Student: The target is the ribonuclease P protein component from Thermicanus: MRIHRLKKSKDFSLTLKRGRSIADSSLVIYYKKNEESIPFRVGFSVGKKVGKAVERNYYKRILREMMRKYSLRIKNGYDLVIIARVGVREKGYQEIENSLLKLLKKASLLKGDFMV

The starting binder is a nanobody: EVQLVESGGGLVQAGGSLGLSCSASGLIVEKNFVGWYRQAPGKQREFVARIFSSGDANYADTVKGRFTISRDNAKNTVYLQMNSLKPEDTAVYYCSSEGTSHKSYWGQGTLVTVSS

Predicted structure:
């Protein structure tokens, strides 16, 4: 069990309202510094235009698995919310994973010396 | 043991049509996330289409409107109907069961060549 979820709706909302954001056609990442988030905390959402429940659950699940996969490379001390946008419908798993990594890097959320 | 076997590849003229099949054993296509990918010479494998348990489908932008993914649950088979084929559709086409636990199953691939 390698990731901590944003469990409370208020923490999720605070990250959206007070955090910074970065986006592409597939994803939005909201992030807010929180020194107590060691390890980092992450919440997931899927836009309603992406699809019905089965589709949204698929995208939420793969994003959760990707964040688990990269958990040791992500900076601590942050609350993150990752939102799937309609563009994910046109992309495979690897393309979505590449989008996630690019956005994390651009937001300076990846640990520097461990990045390759 | 999971096995995915693609068939239906071949040589076809630009503007033509071709149907691919993916027969599955060891998993139930209705209960999994099954899709098609393709890899052209010298390029990375790219997403083509995915079908959900609900029957809803997602498509890469490059094939939307020309390709149709479908499923026959009784035969445990997924299909890809490819219409209005272009030389750019030339690739090895792979059937895949997209997993969430770092494990995916892939077929051996079937070659589609679209002549100009």
């Amino acid at each position: 069990m390698r990731i901590h979820r944003l469990k409370k709706s208020k923490d999720f909302s605070l990250t959206l309202k007070r955090g910074r954001s970065i986006a592409d056609s597939s994803l939005v990442i909201y992030y807010k510094k929180n020194e107590e988030s060691i390890p980092f905390r992450v919440g997931f959402s899927v836009g309603k235009k992406v699809g019905k429940a089965v589709e949204r659950n698929y995208y939420k699940r793969i994003l959760r698995e990707m964040m688990r996969k990269y958990s040791l490379r992500i900076k601590n001390g942050y609350d993150l919310v990752i939102i799937a946008r309609v563009g994910v419908r046109e992309k495979g798993y690897q393309e979505i994973e590449n989008s996630l990594l690019k956005l994390l890097k651009k937001a300076s959320l990846l640990k520097g010396d461990f990045m390759v | 043991e999971v096995q995915l076997v693609e068939s239906g590849g071949g040589l076809v003229q630009a503007g033509g049509s071709l149907g691919l099949s993916c027969s599955a054993s060891g998993l139930i296509v209705e209960k999994n996330f099954v899709g098609w990918y393709r890899q052209a010479p010298g390029k990375q494998r790219e997403f083509v289409a995915r079908i959900f348990s609900s029957g809803d489908a997602n498509y890469a932008d490059t094939v939307k409107g020309r390709f149709t993914i479908s499923r026959d649950n009784a035969k445990n088979t997924v299909y890809l109907q490819m219409n209005s084929l272009k030389p750019e559709d030339t690739a090895v086409y792979y059937c895949s069961s997209e997993g969430t636990s770092h494990k995916s199953y892939w077929g051996q691939g079937t070659l589609v060549t679209v002549s100009s």

Where do they meet?

Tutor: The site includes the target's helical residues Val54, Glu55, Tyr58, Tyr59 and Arg61, and a stretch around Arg89 to Tyr93. The nanobody's CDR loops mainly face the first patch, while its framework residues Tyr37, Phe47 and Lys64 meet the second. Numbering is sequential along each chain, not by an antibody scheme. All structures and changes in binding here are computed, not measured.

Student: The starting design is our reference, and round one makes R50H and T100I. In CDR2, Arg50 hydrogen-bonds to target Tyr58, Tyr59 and the Lys91 backbone; in CDR3, Thr100 grazes target Arg61 and Glu65. What happens?

Tutor: The pair is predicted to be strongly deleterious. No reliable binding pose emerges. Histidine probably cannot span both patches as arginine does, though T100I may contribute.

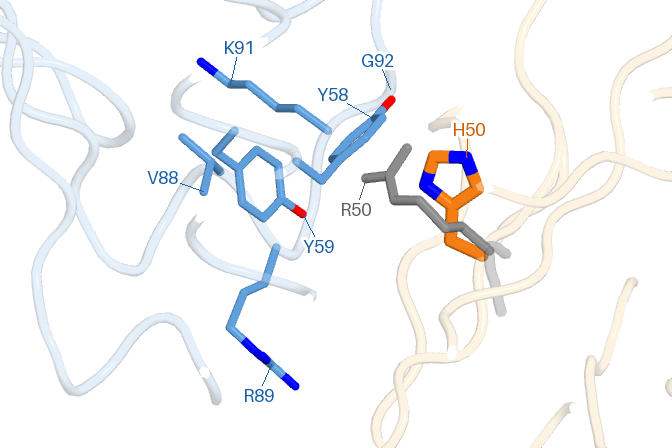
R50H, with the old side chain gray, the new one orange, and target Tyr58, Tyr59, Arg89 and Lys91 among the residues in blue. Dashes in these pictures mark polar contacts in a single prediction; the text follows the consensus of the predictions, so the two can differ.

Student: What about F33V with S101A? Phe33 in CDR1 rests against target Tyr58 and Arg61, and Ser101 in CDR3 just reaches target Glu65.

Tutor: The modelled interface improves greatly, and this becomes the reference. Val33 keeps the Tyr58 contact, while Ala101 sits against Glu65 and hydrogen-bonds to it through its own backbone. Less bulk at 33 may let the loops settle closer, but either mutation could carry the gain.

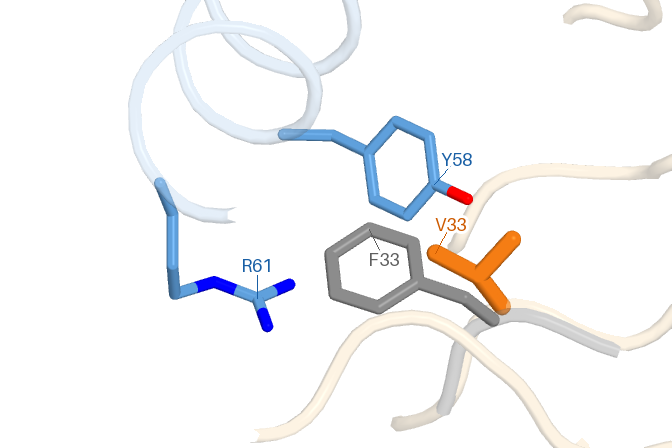
F33V beside target Tyr58 and Arg61.

Student: Round three combines F52I and E98Q. Phe52 in CDR2 nestles among target Val54, Glu55, Tyr58 and Tyr59; Glu98 in CDR3 hydrogen-bonds to Tyr58.

Tutor: That is expected to reduce affinity sharply. The binder cannot be placed with confidence. A branched isoleucine may be a poor substitute for a flat ring beside the tyrosines, although the effect of E98Q is not separable.

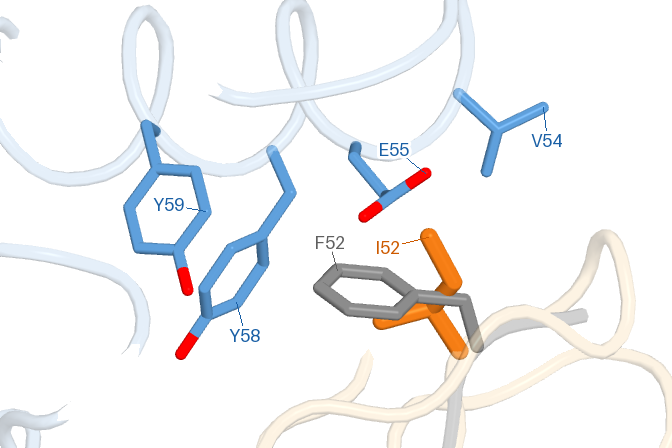
F52I laid onto the reference pose, near target Val54, Glu55, Tyr58 and Tyr59.

Student: And F52H at that same spot, with G99S? The binder's Gly99 only brushes target Tyr58, Arg61, Ile62 and Glu65.

Tutor: The modelled interface deteriorates. His52 retains Glu55, Tyr58 and Tyr59 but loses Val54, and the Ser99 backbone hydrogen-bonds to Arg61. A smaller, more polar ring plausibly covers this patch less well.

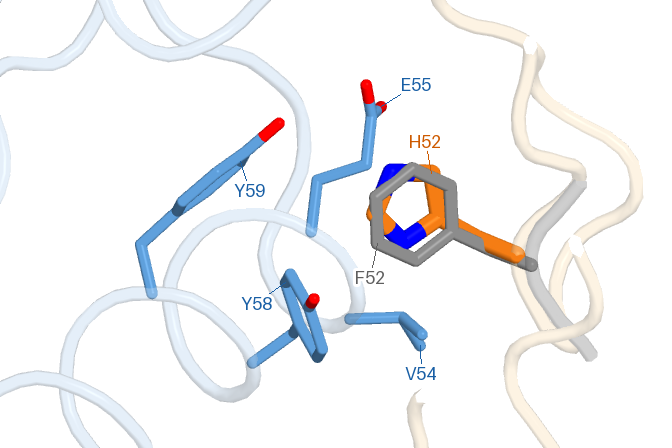
F52H among target Val54, Glu55, Tyr58 and Tyr59.

Student: Round five pairs F52A with N58K. Alongside Phe52's helix contacts, the binder's Asn58 hydrogen-bonds to target Glu55 and Tyr59 and touches Arg89.

Tutor: This is predicted to be highly deleterious, leaving no dependable pose. Alanine removes the ring, and lysine would bring positive charge near Arg89; either could be costly.

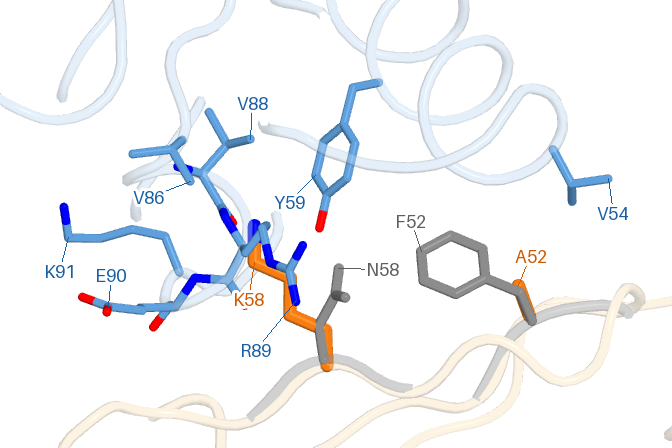
F52A and N58K laid onto the reference pose, near target Val54, Tyr59, Arg89 and Glu90.

Student: What does R50E do alone? In the reference, Arg50 lies against target Tyr58 and bonds to Tyr59 and the Lys91 backbone.

Tutor: It is expected to reduce affinity greatly, and no convincing complex forms in the model. Arginine can donate hydrogen bonds to a backbone carbonyl, whereas the shorter, negative glutamate cannot. That likely breaks a link between the patches.

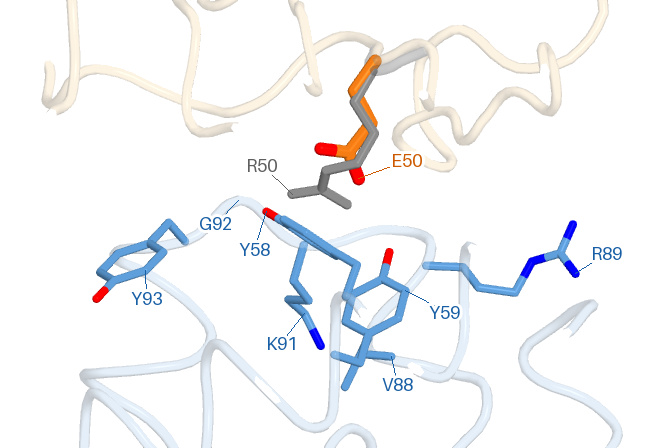
R50E laid onto the reference pose, near target Tyr58, Tyr59, Lys91 and Gly92.

Student: Round seven changes that arginine with R50Q and adds V33T, where Val33 touches target Tyr58.

Tutor: The modelled interface deteriorates badly. Thr33 still meets Tyr58, but Gln50 only skims its neighbours, and binder Asn58 loses its bond to target Glu55. Binder Phe47, Glu98 and Trp106 gain contacts with target Glu95, Tyr93 and Gln94, respectively, without making up the loss. Polarity without arginine's reach seems insufficient.

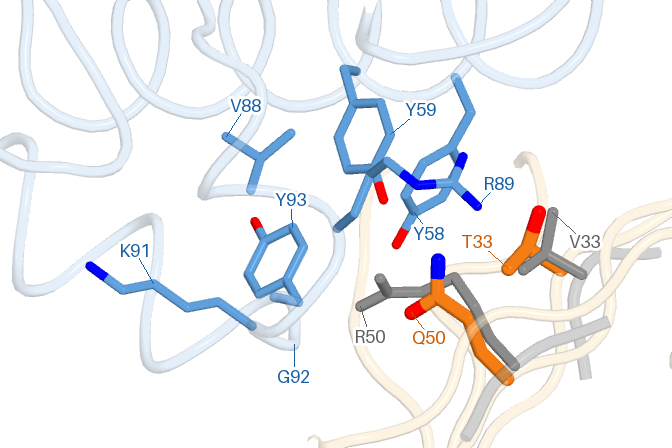
R50Q and V33T near target Tyr58, Tyr59, Lys91 and Gly92.

Student: How about F52W alone, replacing the ring that lies on target Val54, Glu55, Tyr58 and Tyr59?

Tutor: It is predicted to be deleterious. Trp52 misses Val54, binder Val33 and Arg50 come away from Tyr58, and binder Tyr37 loses a hydrogen bond to the target's Tyr93 backbone. Arg50 does gain one to the target's Arg89 backbone, but the larger ring appears to unsettle the surrounding fit.

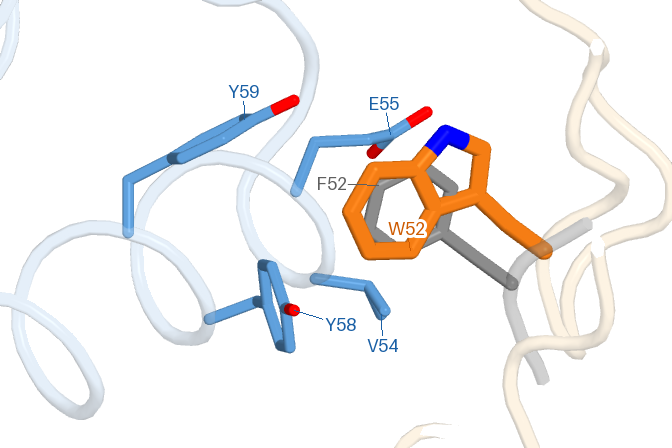
F52W among target Val54, Glu55, Tyr58 and Tyr59.

Student: Round nine has R50H and D56K. Arg50 links target Tyr59 and Lys91, while Asp56 in CDR2 presses against target Glu55, a like charge.

Tutor: Together they are expected to reduce affinity severely. With no trustworthy pose, there is no evidence of a new salt bridge. Losing Arg50 could account for the result, so this says little about lysine at 56.

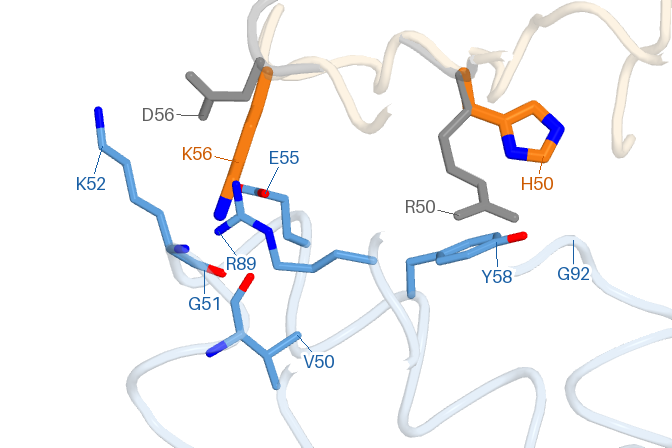
R50H and D56K laid onto the reference pose, near target Lys52, Glu55, Tyr58 and Arg89.

Student: Next come D56S, at that aspartate beside target Glu55, and H102P. His102 in CDR3 has no lasting target contact.

Tutor: The pair is predicted to be beneficial and is carried into the reference. Ser56 hydrogen-bonds to Glu55, although binder Asn58 gives up its own bond there. Replacing repulsion with a neutral hydrogen-bond donor is the likely reason. Pro102 makes no steady contact but could affect loop shape.

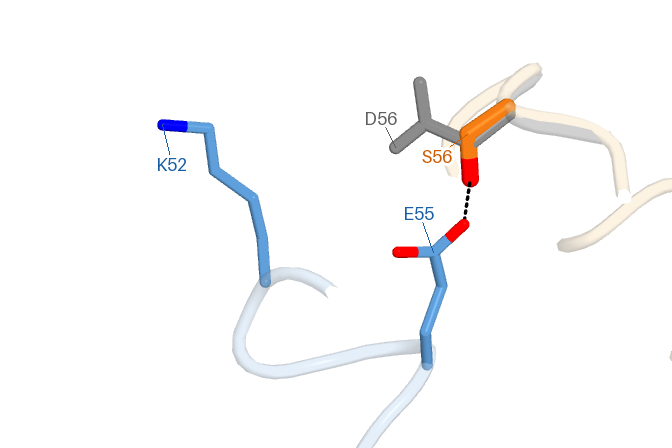
D56S beside target Lys52 and Glu55.

Student: Round eleven makes V33W and E98I. Val33 leans on target Tyr58, and Glu98 now has only glancing contact with target Tyr58 and Tyr93.

Tutor: The modelled interface deteriorates drastically, with no well-defined pose. Tryptophan may crowd Tyr58, but this round alone cannot separate the mutations.

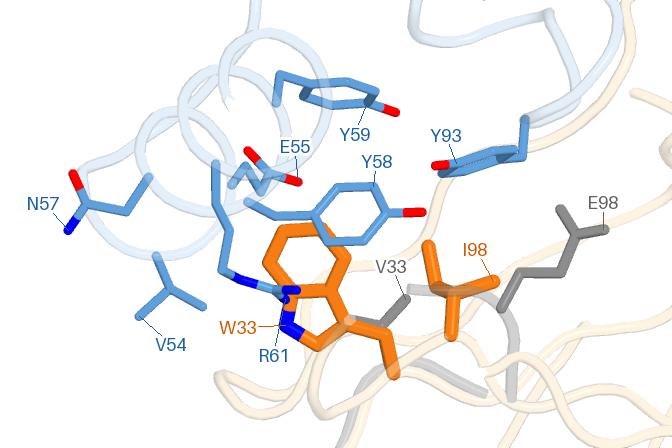
E98I and V33W laid onto the reference pose, near target Tyr58, Arg61 and Tyr93.

Student: What of V33I with S56N? Val33 contacts target Tyr58, and Ser56 bonds to target Glu55.

Tutor: They are expected to reduce affinity. Both new residues keep those contacts. However, binder Ser54 trades its contact with target Val54 for a bond to Glu55, and binder Gly99 loses a backbone bond to target Arg61. The added bulk may shift the loops.

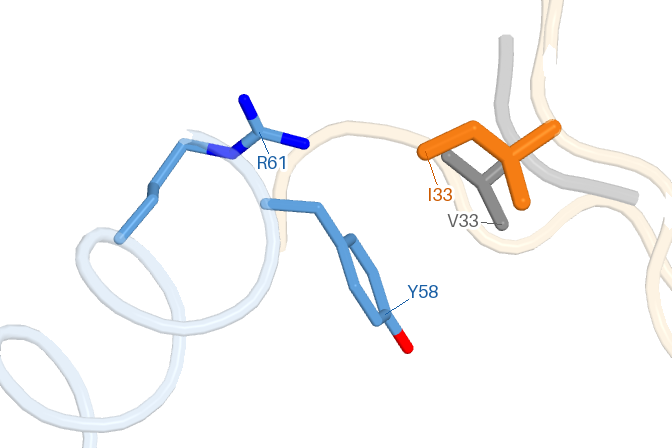
V33I beside target Tyr58 and Arg61.

Student: Round thirteen brings V33Y, again opposite target Tyr58, and S53W. Ser53 in CDR2 scarcely reaches target Val54.

Tutor: This combination is predicted to be strongly deleterious. The binder's placement becomes uncertain. Two large aromatics replace small residues, so crowding at either position is plausible.

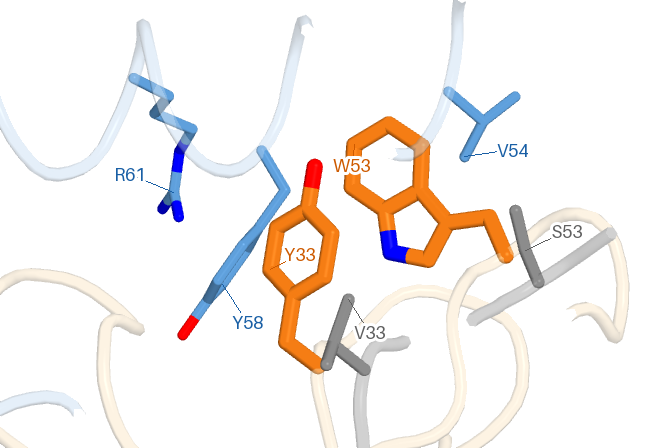
V33Y and S53W near target Val54, Tyr58 and Arg61.

Student: And V33I with S53N, at those same positions facing target Tyr58 and Val54?

Tutor: Here the modelled interface deteriorates markedly. Ile33 and Asn53 touch the target much as before, but binder Tyr37 loses its bond to the target's Tyr93 backbone. V33I fares less badly with S56N, hinting that position 53 is sensitive.

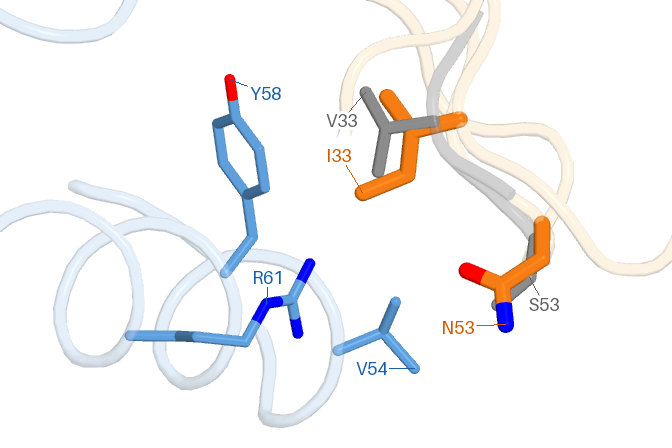
V33I and S53N near target Val54, Tyr58 and Arg61.

Student: Round fifteen is E98I alone, replacing the glutamate that grazes target Tyr58 and Tyr93.

Tutor: It is expected to enhance affinity, and becomes the reference. Ile98 settles against Tyr93, and its backbone hydrogen-bonds to Tyr58. A hydrophobic side chain probably suits these aromatic neighbours better than a charge. This also points to V33W as the problem in round eleven.

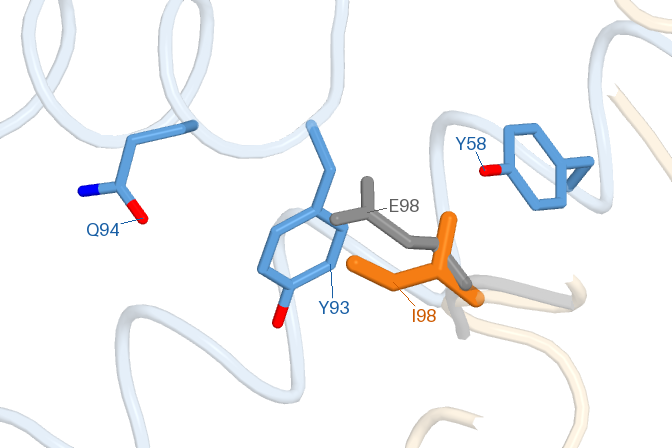
E98I near target Tyr58, Tyr93 and Gln94.

Student: What about S53L by itself? Ser53 still makes only faint contact with target Val54.

Tutor: It is predicted to be very deleterious. Leu53 touches Val54 just as faintly, so the contacts do not explain this. Serine may support the shape of CDR2.

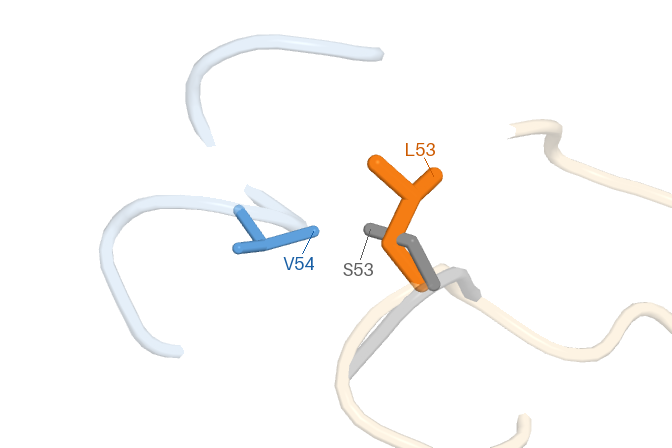
S53L beside target Val54.

Student: Round seventeen combines F52Y and T100V. Phe52 covers its usual patch from target Val54 to Tyr59, and Thr100 now rests on target Tyr58.

Tutor: The pair is expected to reduce affinity substantially, and yields no credible pose. Tyrosine's hydroxyl may not be accommodated, or threonine's may be missed.

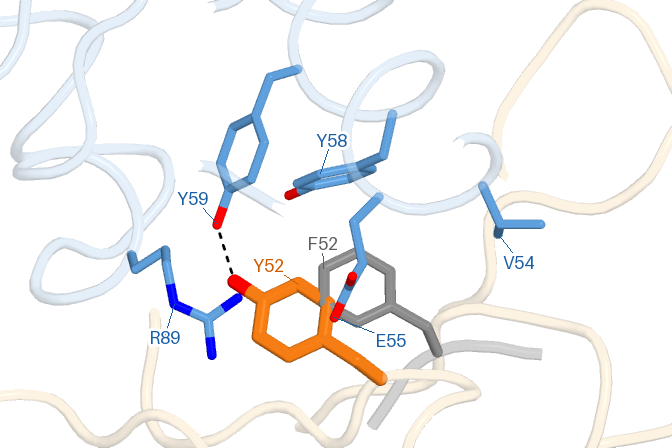
F52Y near target Val54, Glu55, Tyr58, Tyr59 and Arg89.

Student: And V33L with S54V? Val33 meets target Tyr58, while binder Ser54 touches target Val54 and hydrogen-bonds to Glu55.

Tutor: The modelled interface deteriorates greatly. Leu33 still meets Tyr58, and the new valine touches target Val54, but it has no hydroxyl for Glu55. Binder Tyr37 also loses its bond to the target's Tyr93 backbone. Both lost bonds may matter.

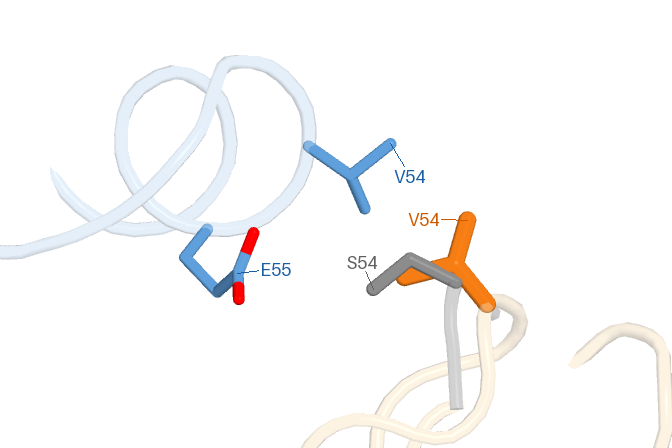
S54V beside target Val54 and Glu55.

Student: Which design comes out best overall?

Tutor: The one from round fifteen, carrying F33V, D56S, E98I, S101A and H102P. Together these are expected to enhance affinity greatly over the start, and the interface is predicted with confidence. Its sequence is: EVQLVESGGGLVQAGGSLGLSCSASGLIVEKNVVGWYRQAPGKQREFVARIFSSGSANYADTVKGRFTISRDNAKNTVYLQMNSLKPEDTAVYYCSSIGTAPKSYWGQGTLVTVSS

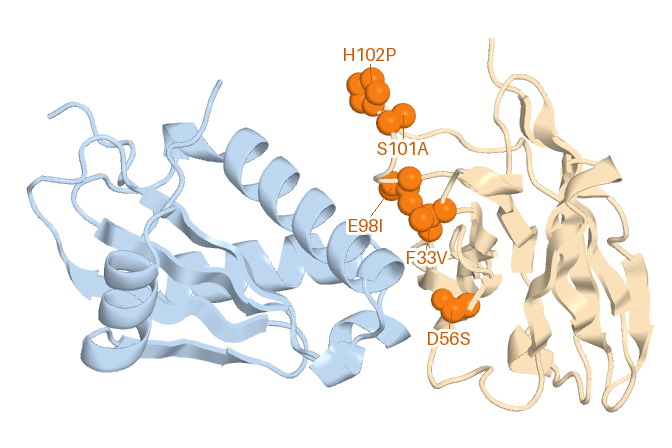
The whole final complex, with the target pale blue, the binder pale orange, and side chains that differ from the start as orange spheres.

Student: So what does this target want from a binder?

Tutor: The predictions favor a core of binder Arg50 and Phe52. Arginine supplies a long hydrogen-bond donor linking target Tyr59 to the Lys91 backbone, and phenylalanine lays a nonpolar ring across target Val54, Glu55, Tyr58 and Tyr59. Every variant replacing either fares worse, even with another aromatic at 52.

Around that core they favor a compact valine at binder position 33 against target Tyr58, a hydrophobic isoleucine at 98 against target Tyr93, and small neutral donors, Ser54 and Ser56, facing target Glu55. Of the retained mutations, only E98I is tested alone; F33V shares its credit with S101A, and D56S with H102P.

The best model also keeps binder Asn58 bonded to target Tyr59, and binder Gly99 and Thr100 on target Arg61 and Tyr58. From the framework, Tyr37 bonds to the target's Tyr93 backbone, Phe47 covers target Glu90 to Gly92, and Lys64 forms a salt bridge with Glu90.

The predictions argue against enlarging binder Val33 or Ser53, and probably against an acid at 56 beside target Glu55. Ser53 shows that a residue with almost no target contact is not necessarily free to change.